# Nanobody mutations at the SdhE interface

The target was SdhE, an FAD assembly factor from Gammaproteobacteria. The nanobody's site spanned two helical stretches and their adjoining loops, a surface rich in arginine.

Target sequence: MVDDIELNRLSWHSRRGMLELDVLLVPFVKEAYPNLDAEDQARFRKLLACEDQDMFGWFMRREEPADPDLRRMVTIILDRVQPK

Starting nanobody: QVQLQESGGGLVQPGGSLRLSCAASGFNSDTGIMSWVRQAPGEGREWVSDIRLKSNRKFYADSVKGRFTIARDNVKNTLYLLMDSLKSDDTAVYYCARTDEDDYGYSLDGIDHWGQGTQVTVSS

In silico complex, binder last:
Amino acid sequence: MVDDIELNRLSWHSRRGMLELDVLLVPFVKEAYPNLDAEDQARFRKLLACEDQDMFGWFMRREEPADPDLRRMVTIILDRVQPK
Amino acid sequence: QVQLQESGGGLVQPGGSLRLSCAASGFNSDTGIMSWVRQAPGEGREWVSDIRLKSNRKFYADSVKGRFTIARDNVKNTLYLLMDSLKSDDTAVYYCARTDEDDYGYSLDGIDHWGQGTQVTVSS
Repeated sequence: MVDDIELNRLSWHSRRGMLELDVLLVPFVKEAYPNLDAEDQARFRKLLACEDQDMFGWFMRREEPADPDLRRMVTIILDRVQPK
Repeated sequence: QVQLQESGGGLVQPGGSLRLSCAASGFNSDTGIMSWVRQAPGEGREWVSDIRLKSNRKFYADSVKGRFTIARDNVKNTLYLLMDSLKSDDTAVYYCARTDEDDYGYSLDGIDHWGQGTQVTVSS
């Protein structure tokens, strides 16, 4: 259960000011994060602590995270926006 | 032992300015999130501002963006909140807070350490 105070704070940390990240992270917080299980929620919070350049490389599929938790969360985020 | 002690609160007129300080001790300043959280009378606690210690990245509630500035001095191990253009709605007890891990707890229950608070009153 995620309350509005927590979601607002997550939204602050998700808005990076970089279009390539914001189009993925901001909707994810609003639409997907509340429905994740506790472990995946923790993985998303871990991802938010990463640098913008690292995330950019992962989301553009130029690099893969070494950390398995980050790798899983990047996959979840990208799968959500893939064409069916 | 992490200890957080706020100071700098007081009575100020609308449009005025204050600087809050939070003296911090007993932790490594390389990780975690430090925050300002406020509580108005009869209200729940509200996040005001965050700073990630590793990246120095700063975040603000929409209600204070453009008026408040979070800053820190790593040499003095002190967190500041510079408050400009104060309004009556800013009246609250302001708490300094810390979460030790970068990825832990975006809820109030996830905060590892709280200061005792400093009163800010904005009244004409």

Numbering is sequential along each chain and follows no antibody scheme. All structures and binding effects were model predictions, and experiments might show otherwise. Each round mutated the running best, initially the starting nanobody.

## The CDRs around target R9, W12 and H13

Round 1 made F59T in CDR2, where the phenylalanine lay against target W12 and H13. With this mutation introduced, the predicted verdict for binding was severe impairment. No reliable pose emerged, suggesting that the starting interface depended on the large ring.

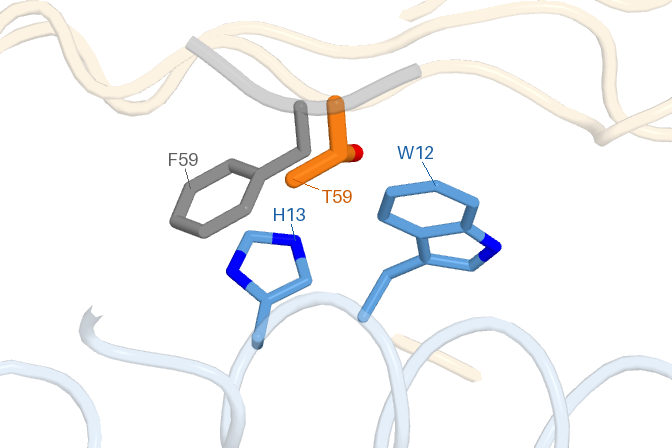
F59T beside target W12 and H13, with the old side chain gray, the new one orange and target residues blue. In every panel, a dashed line is a polar contact in that particular model; the text counts only contacts that most of the models share.

Round 2 combined D50S and R52W in CDR2 with D103I in CDR3. D50 had a salt bridge to target R9, both D50 and R52 hydrogen-bonded to target H13, and D103 touched target R45 and K46. Taken together, the mutations appeared to strongly disfavor modelled binding. The complex could not be placed reliably. Losing the salt bridge was a plausible cause, though not an isolated one.

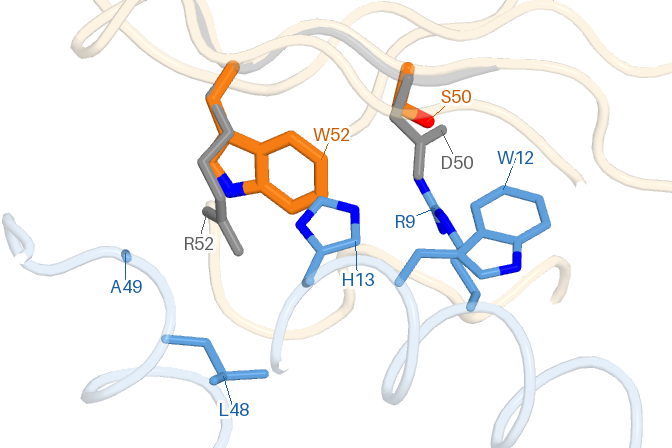
R52W and D50S laid onto the earlier pose, near target R9, W12, H13 and A49.

Round 3 made S35D in CDR1 with D103Q and Y104D in CDR3. S35 had hydrogen-bonded to target R9, D103's backbone had bonded to target R45, and Y104 had grazed R45. For this variant, predicted affinity declined steeply. No dependable pose remained to show why, but extra acidic groups evidently did not guarantee a fit to this basic surface.

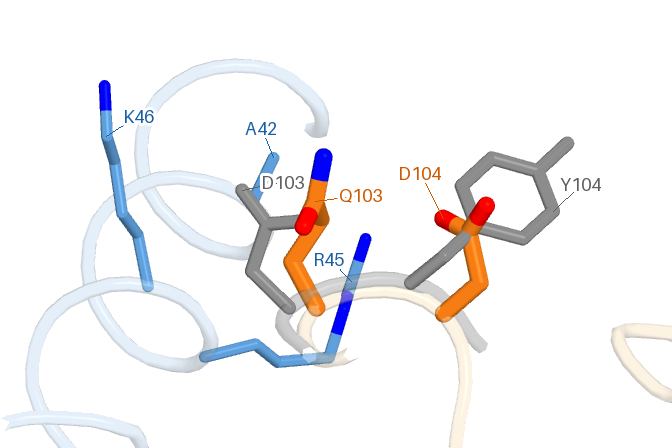
D103Q and Y104D with target A42, R45 and K46.

Round 4 joined F59T to I33W in CDR1 and G105S in CDR3. F59 had rested on target W12 and H13, while I33 had only brushed target R9 and H13, and G105 target R9 and R45. With all three introduced, the predicted verdict was improvement, and this became the running best. W33 settled against target H13, T59 kept both of phenylalanine's partners, and S105's backbone bonded to target R9. Binder R52 and R57 gained bonds to the target backbone at A49 and L48, respectively, while the S35 bond to R9 and the R52 bond to H13 disappeared. Given round 1, one or both companion mutations probably made threonine acceptable.

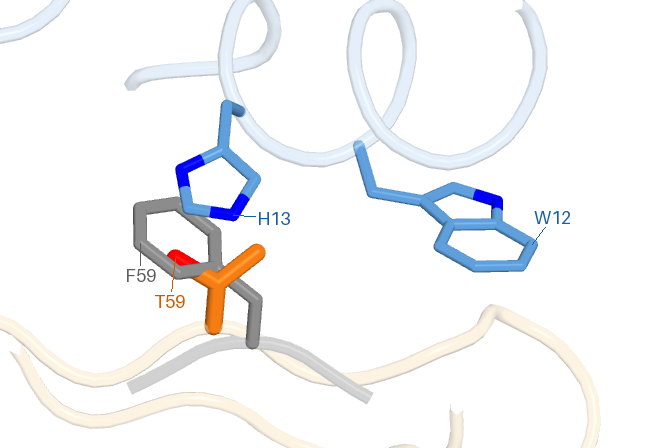
F59T with target W12 and H13.

Round 5 made S29F at a CDR1 position with no lasting target contact. Taken on its own, it appeared to favor modelled binding and was carried forward. F29 also stayed off the target, although framework W47 regained contact with target W12. An effect on loop shape was possible, but direct contacts did not explain the gain.

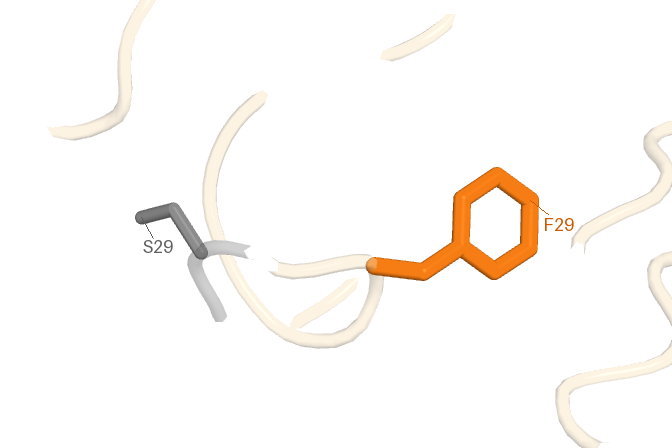
S29F with the old binder laid onto the new pose and no target residue close enough to draw.

## CDR3 and CDR2 across the target helices

Round 6 combined S35P, R57Q and Y106H, one in each CDR. S35 had skimmed target R9, R57 had sat near the like-charged target R16, and Y106 had nestled among target E6, R9, L10, H13 and R45. Predicted affinity for this variant fell sharply, and no trustworthy pose was found. Proline may have distorted the strand, or histidine filled tyrosine's space poorly, but the effects were not separable.

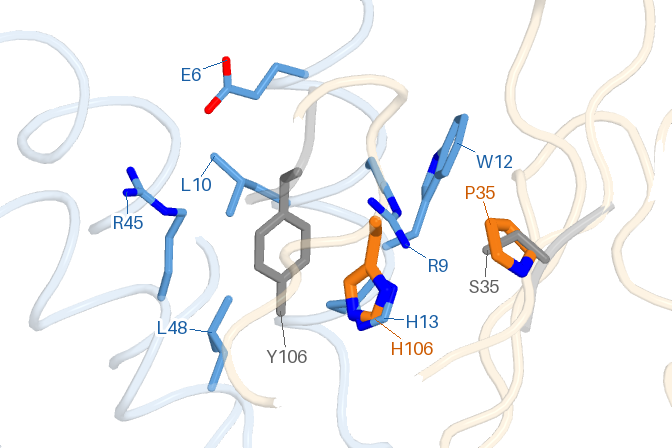
Y106H and S35P laid onto the earlier pose, near target E6, R9, L10, H13 and R45.

Round 7 made R52K, T59F and Y104V. R52 had bonded to the backbone of target A49, T59 had touched target W12 and H13, and Y104 by now lay across target R45, K46 and A49. With these introduced, the computed verdict was severe impairment. K52 lost the bond, F59 kept only H13, and V104 retained just a backbone bond to R45. The thinner packing and lost bonds probably outweighed contacts gained elsewhere.

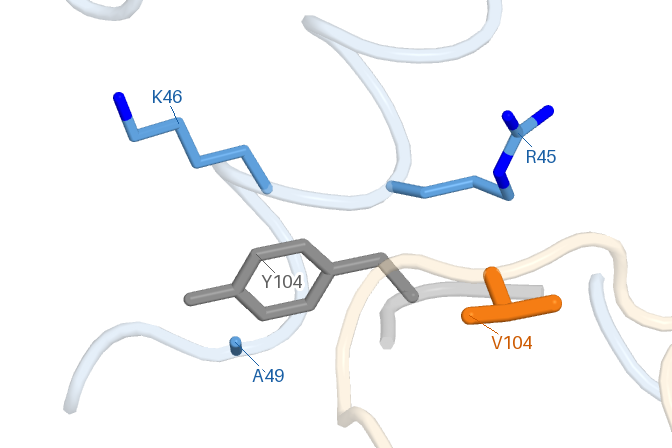
Y104V with target R45, K46 and A49.

Round 8 made S105A in CDR3, where serine's backbone bonded to target R9. By itself, this appeared to weigh heavily against predicted binding. Alanine lacked that bond, and neighboring Y106 lost target E6. The serine hydroxyl may have helped shape the loop, since alanine offers the same backbone groups.

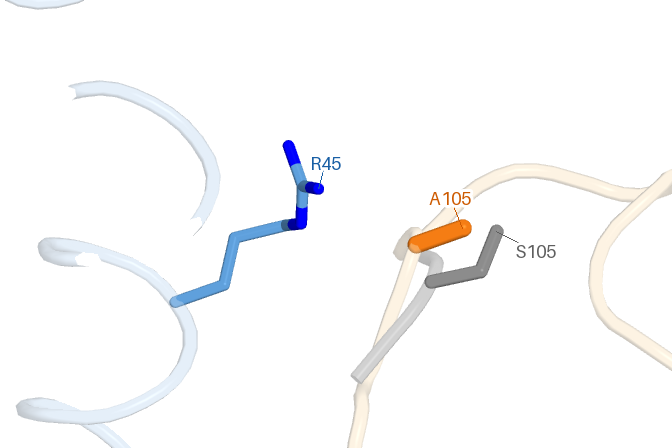
S105A beside target R45.

## The center of the site at target H13

Round 9 made D50L in CDR2, replacing the aspartate that paired with target R9 and hydrogen-bonded to target H13. For the D50L variant, computed affinity dropped steeply, with no credible pose. Leucine is similar in shape but nonpolar, and probably left both polar partners unsatisfied.

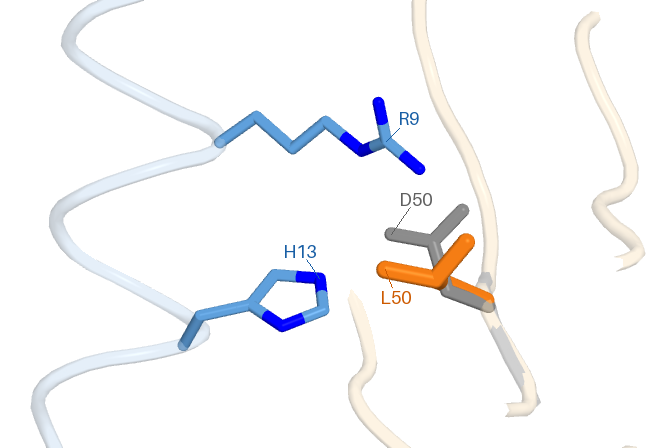
D50L laid onto the earlier pose beside target R9 and H13.

Round 10 made W33S in CDR1, where the indole leaned on target H13. With serine introduced, the predicted verdict was a large impairment. S33 made no lasting contact, and the bonds from binder R52 and S105 to the target were lost. Tryptophan's bulk probably both covered H13 and braced nearby loops.

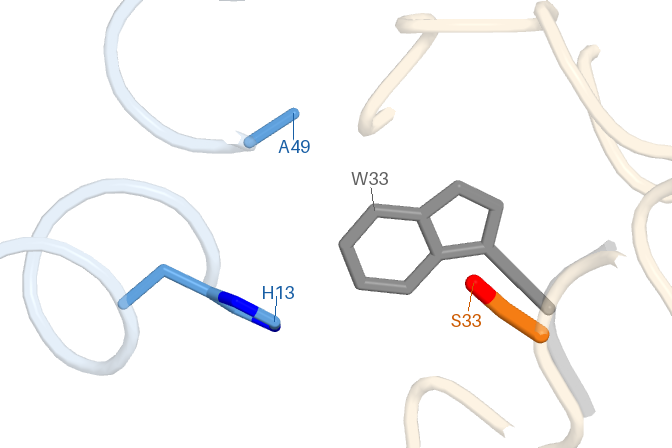
W33S with target H13 and A49.

Round 11 made D50Q, again replacing the partner of target R9 and H13. Taken alone, it appeared to strongly disfavor modelled binding, and no reliable complex emerged. Glutamine can hydrogen-bond but is longer and neutral. Together with D50L, this suggested a need for aspartate's charge, and perhaps its short reach.

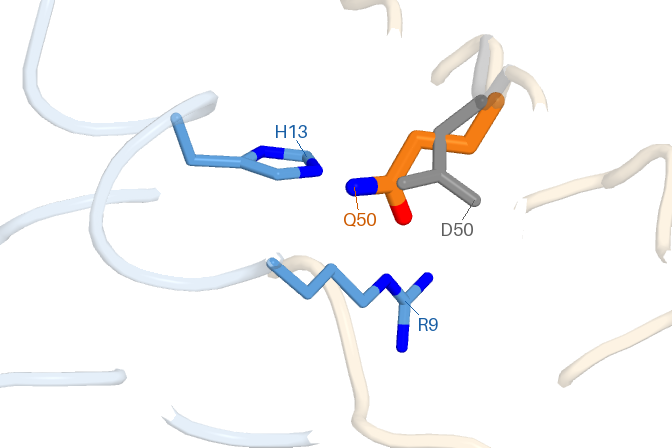
D50Q laid onto the earlier pose beside target R9 and H13.

## CDR2 between target W12 and A49

Round 12 made T59F alone, replacing the threonine against target W12 and H13. For this variant, predicted affinity declined. F59 touched only H13, and binder S105 lost its bond to target R9, although Y106 gained one to H13. The preference of round 1 had reversed, so the best size here apparently depended on the surrounding binder residues.

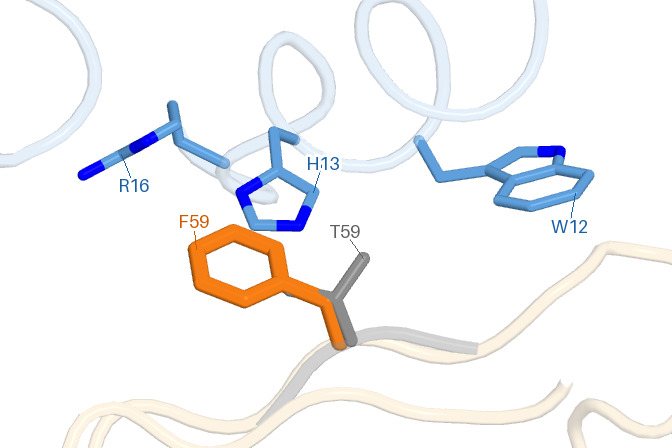
T59F with target W12, H13 and R16.

Round 13 combined R52D and T59F with D102N in CDR3. R52 had bonded to target A49 and T59 had met target W12 and H13, while D102 had no stable partner. With the three introduced, the modelled verdict was severe impairment. Neither D52 nor N102 held a contact, F59 lost W12, and CDR3 lost contacts with target I5, E6 and R9. The drop exceeded that of T59F alone, perhaps because aspartate could not replace arginine as a hydrogen-bond donor.

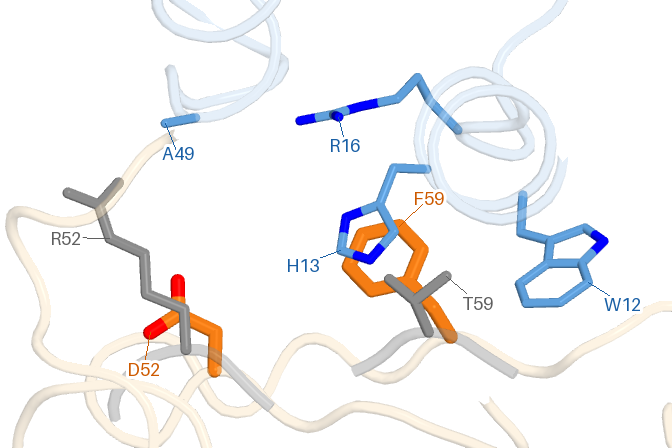
T59F and R52D with target W12, H13, R16 and A49.

Round 14 made S55T, N56G and T59F, all in CDR2. S55 had grazed target E51, N56 had no lasting contact, and T59 had lain against target W12 and H13. Together, they appeared to disfavor predicted binding. T55 and G56 stayed clear of the target, and S105 again lost its bond to target R9. F59 kept both partners this time, so losing W12 could not be the whole explanation for the phenylalanine variants.

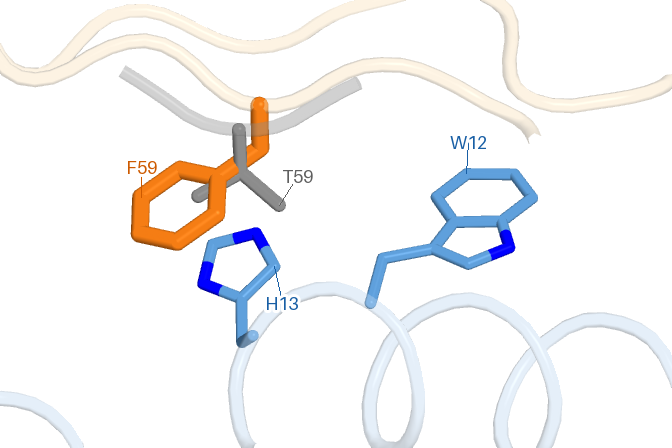
T59F beside target W12 and H13.

Round 15 combined R52Q, T59V and D103N. R52 had bonded to the backbone of target A49, T59 had touched target W12 and H13, and D103 no longer held a contact. For this variant, predicted affinity improved, making it the running best. Q52 preserved the bond, V59 kept both partners, and N103 remained free. Binder Y106 gained a bond to target H13 and R57 leaned on target R16, while S105's bond to R9 proved dispensable. Valine may have offered a more hydrophobic fit at threonine's size, and glutamine a donor without positive charge, but no single mutation could be credited.

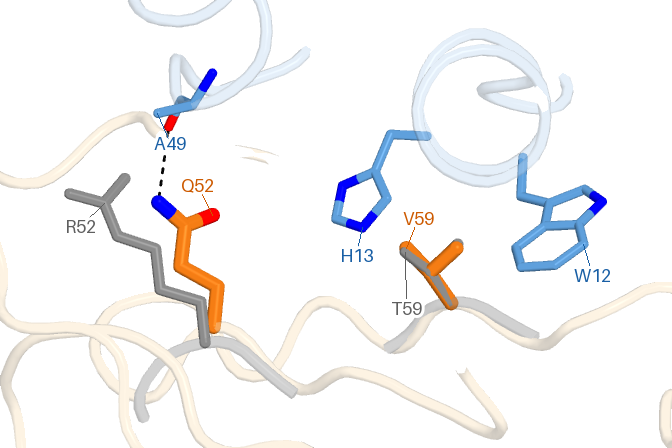
T59V and R52Q with target W12, H13 and A49.

## The flanks at target R16 and R45

Round 16 made S55K, R57E and Y106E. S55 had brushed target E51, R57 had touched target R16 and bonded to the backbone of target L48, and Y106 had bridged the two helical stretches. With these introduced, the predicted verdict was severe impairment, without a dependable pose. Putting a charge in tyrosine's enclosed position near target E6 was one likely cost.

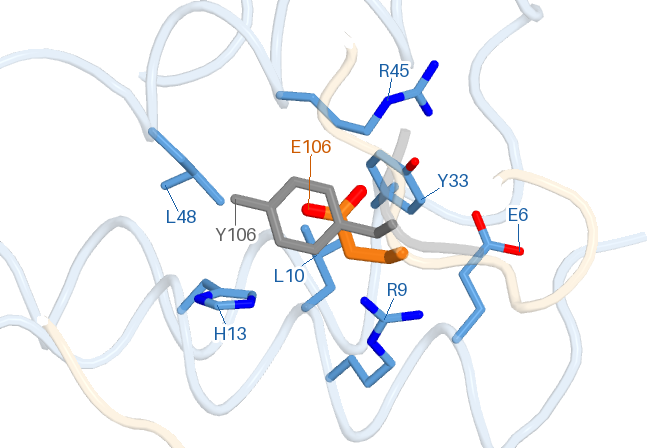
Y106E among target E6, R9, L10, H13 and R45.

Round 17 made R57S, removing the CDR2 arginine that spanned target R16 and L48. On its own, this appeared to strongly disfavor computed binding. Serine held neither partner, and binder Q52, A61 and D62 lost their contacts with target A49, W12 and R15, respectively. Arginine's reach and hydrogen bonding apparently outweighed any repulsion from R16.

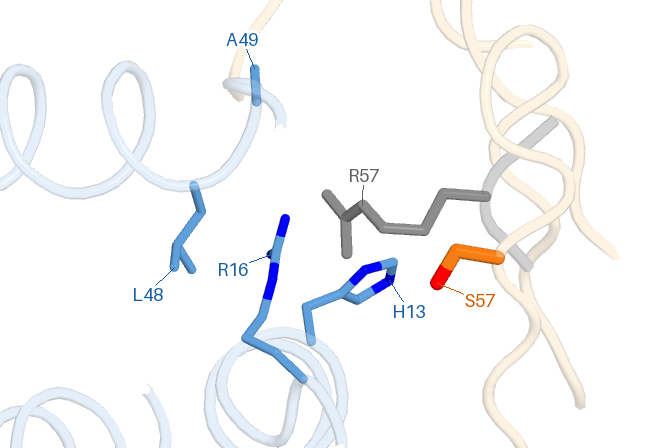
R57S with target H13, R16, L48 and A49.

Round 18 combined Q52V, S55A and Y104W. Q52 had bonded to target A49, S55 had skimmed target E51, and Y104 had covered target R45, K46 and A49. Predicted affinity for this variant declined. W104 reproduced tyrosine's contacts, but V52 only grazed target H13, A55 held no contact, and binder R57 and D62 lost their links to target L48 and R15. This pointed tentatively to the CDR2 mutations.

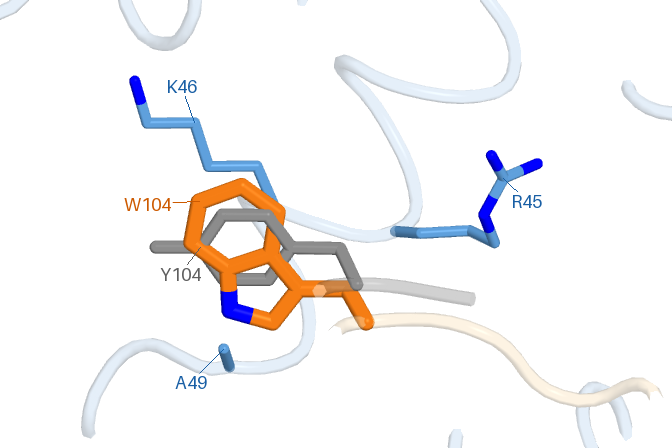
Y104W with target R45, K46 and A49.

## The whole interface

The best design overall came from round 15 and was predicted to bind far better than the start. It carried S29F, I33W, R52Q, F59V, D103N and G105S.

Final nanobody: QVQLQESGGGLVQPGGSLRLSCAASGFNFDTGWMSWVRQAPGEGREWVSDIQLKSNRKVYADSVKGRFTIARDNVKNTLYLLMDSLKSDDTAVYYCARTDEDNYSYSLDGIDHWGQGTQVTVSS

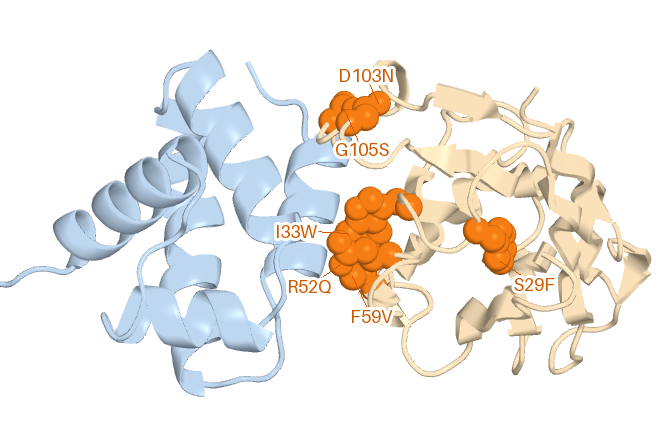
The final complex, with the target pale blue, the binder pale orange and side chains that differ from the start as orange spheres.

The predictions favored a binder with aspartate at 50 to engage target R9 and H13, tryptophan at 33 over H13, and aromatic rings at 104 and 106 along the helices. They also favored long hydrogen-bond donors, glutamine at 52 and arginine at 57, reaching the target backbone at A49 and L48. Serine suited 105, phenylalanine helped at 29 without direct contact, and a small branched residue suited 59 once W33 and S105 were present. Framework W47, A61 and D62 completed the contact around target W12 and R15.

The models disfavored neutralizing D50, shrinking W33 or R57, and replacing S105 with alanine. Combinations that added acidic residues at the expense of aromatic packing or hydrogen bonds also fared poorly, despite the target's many arginines.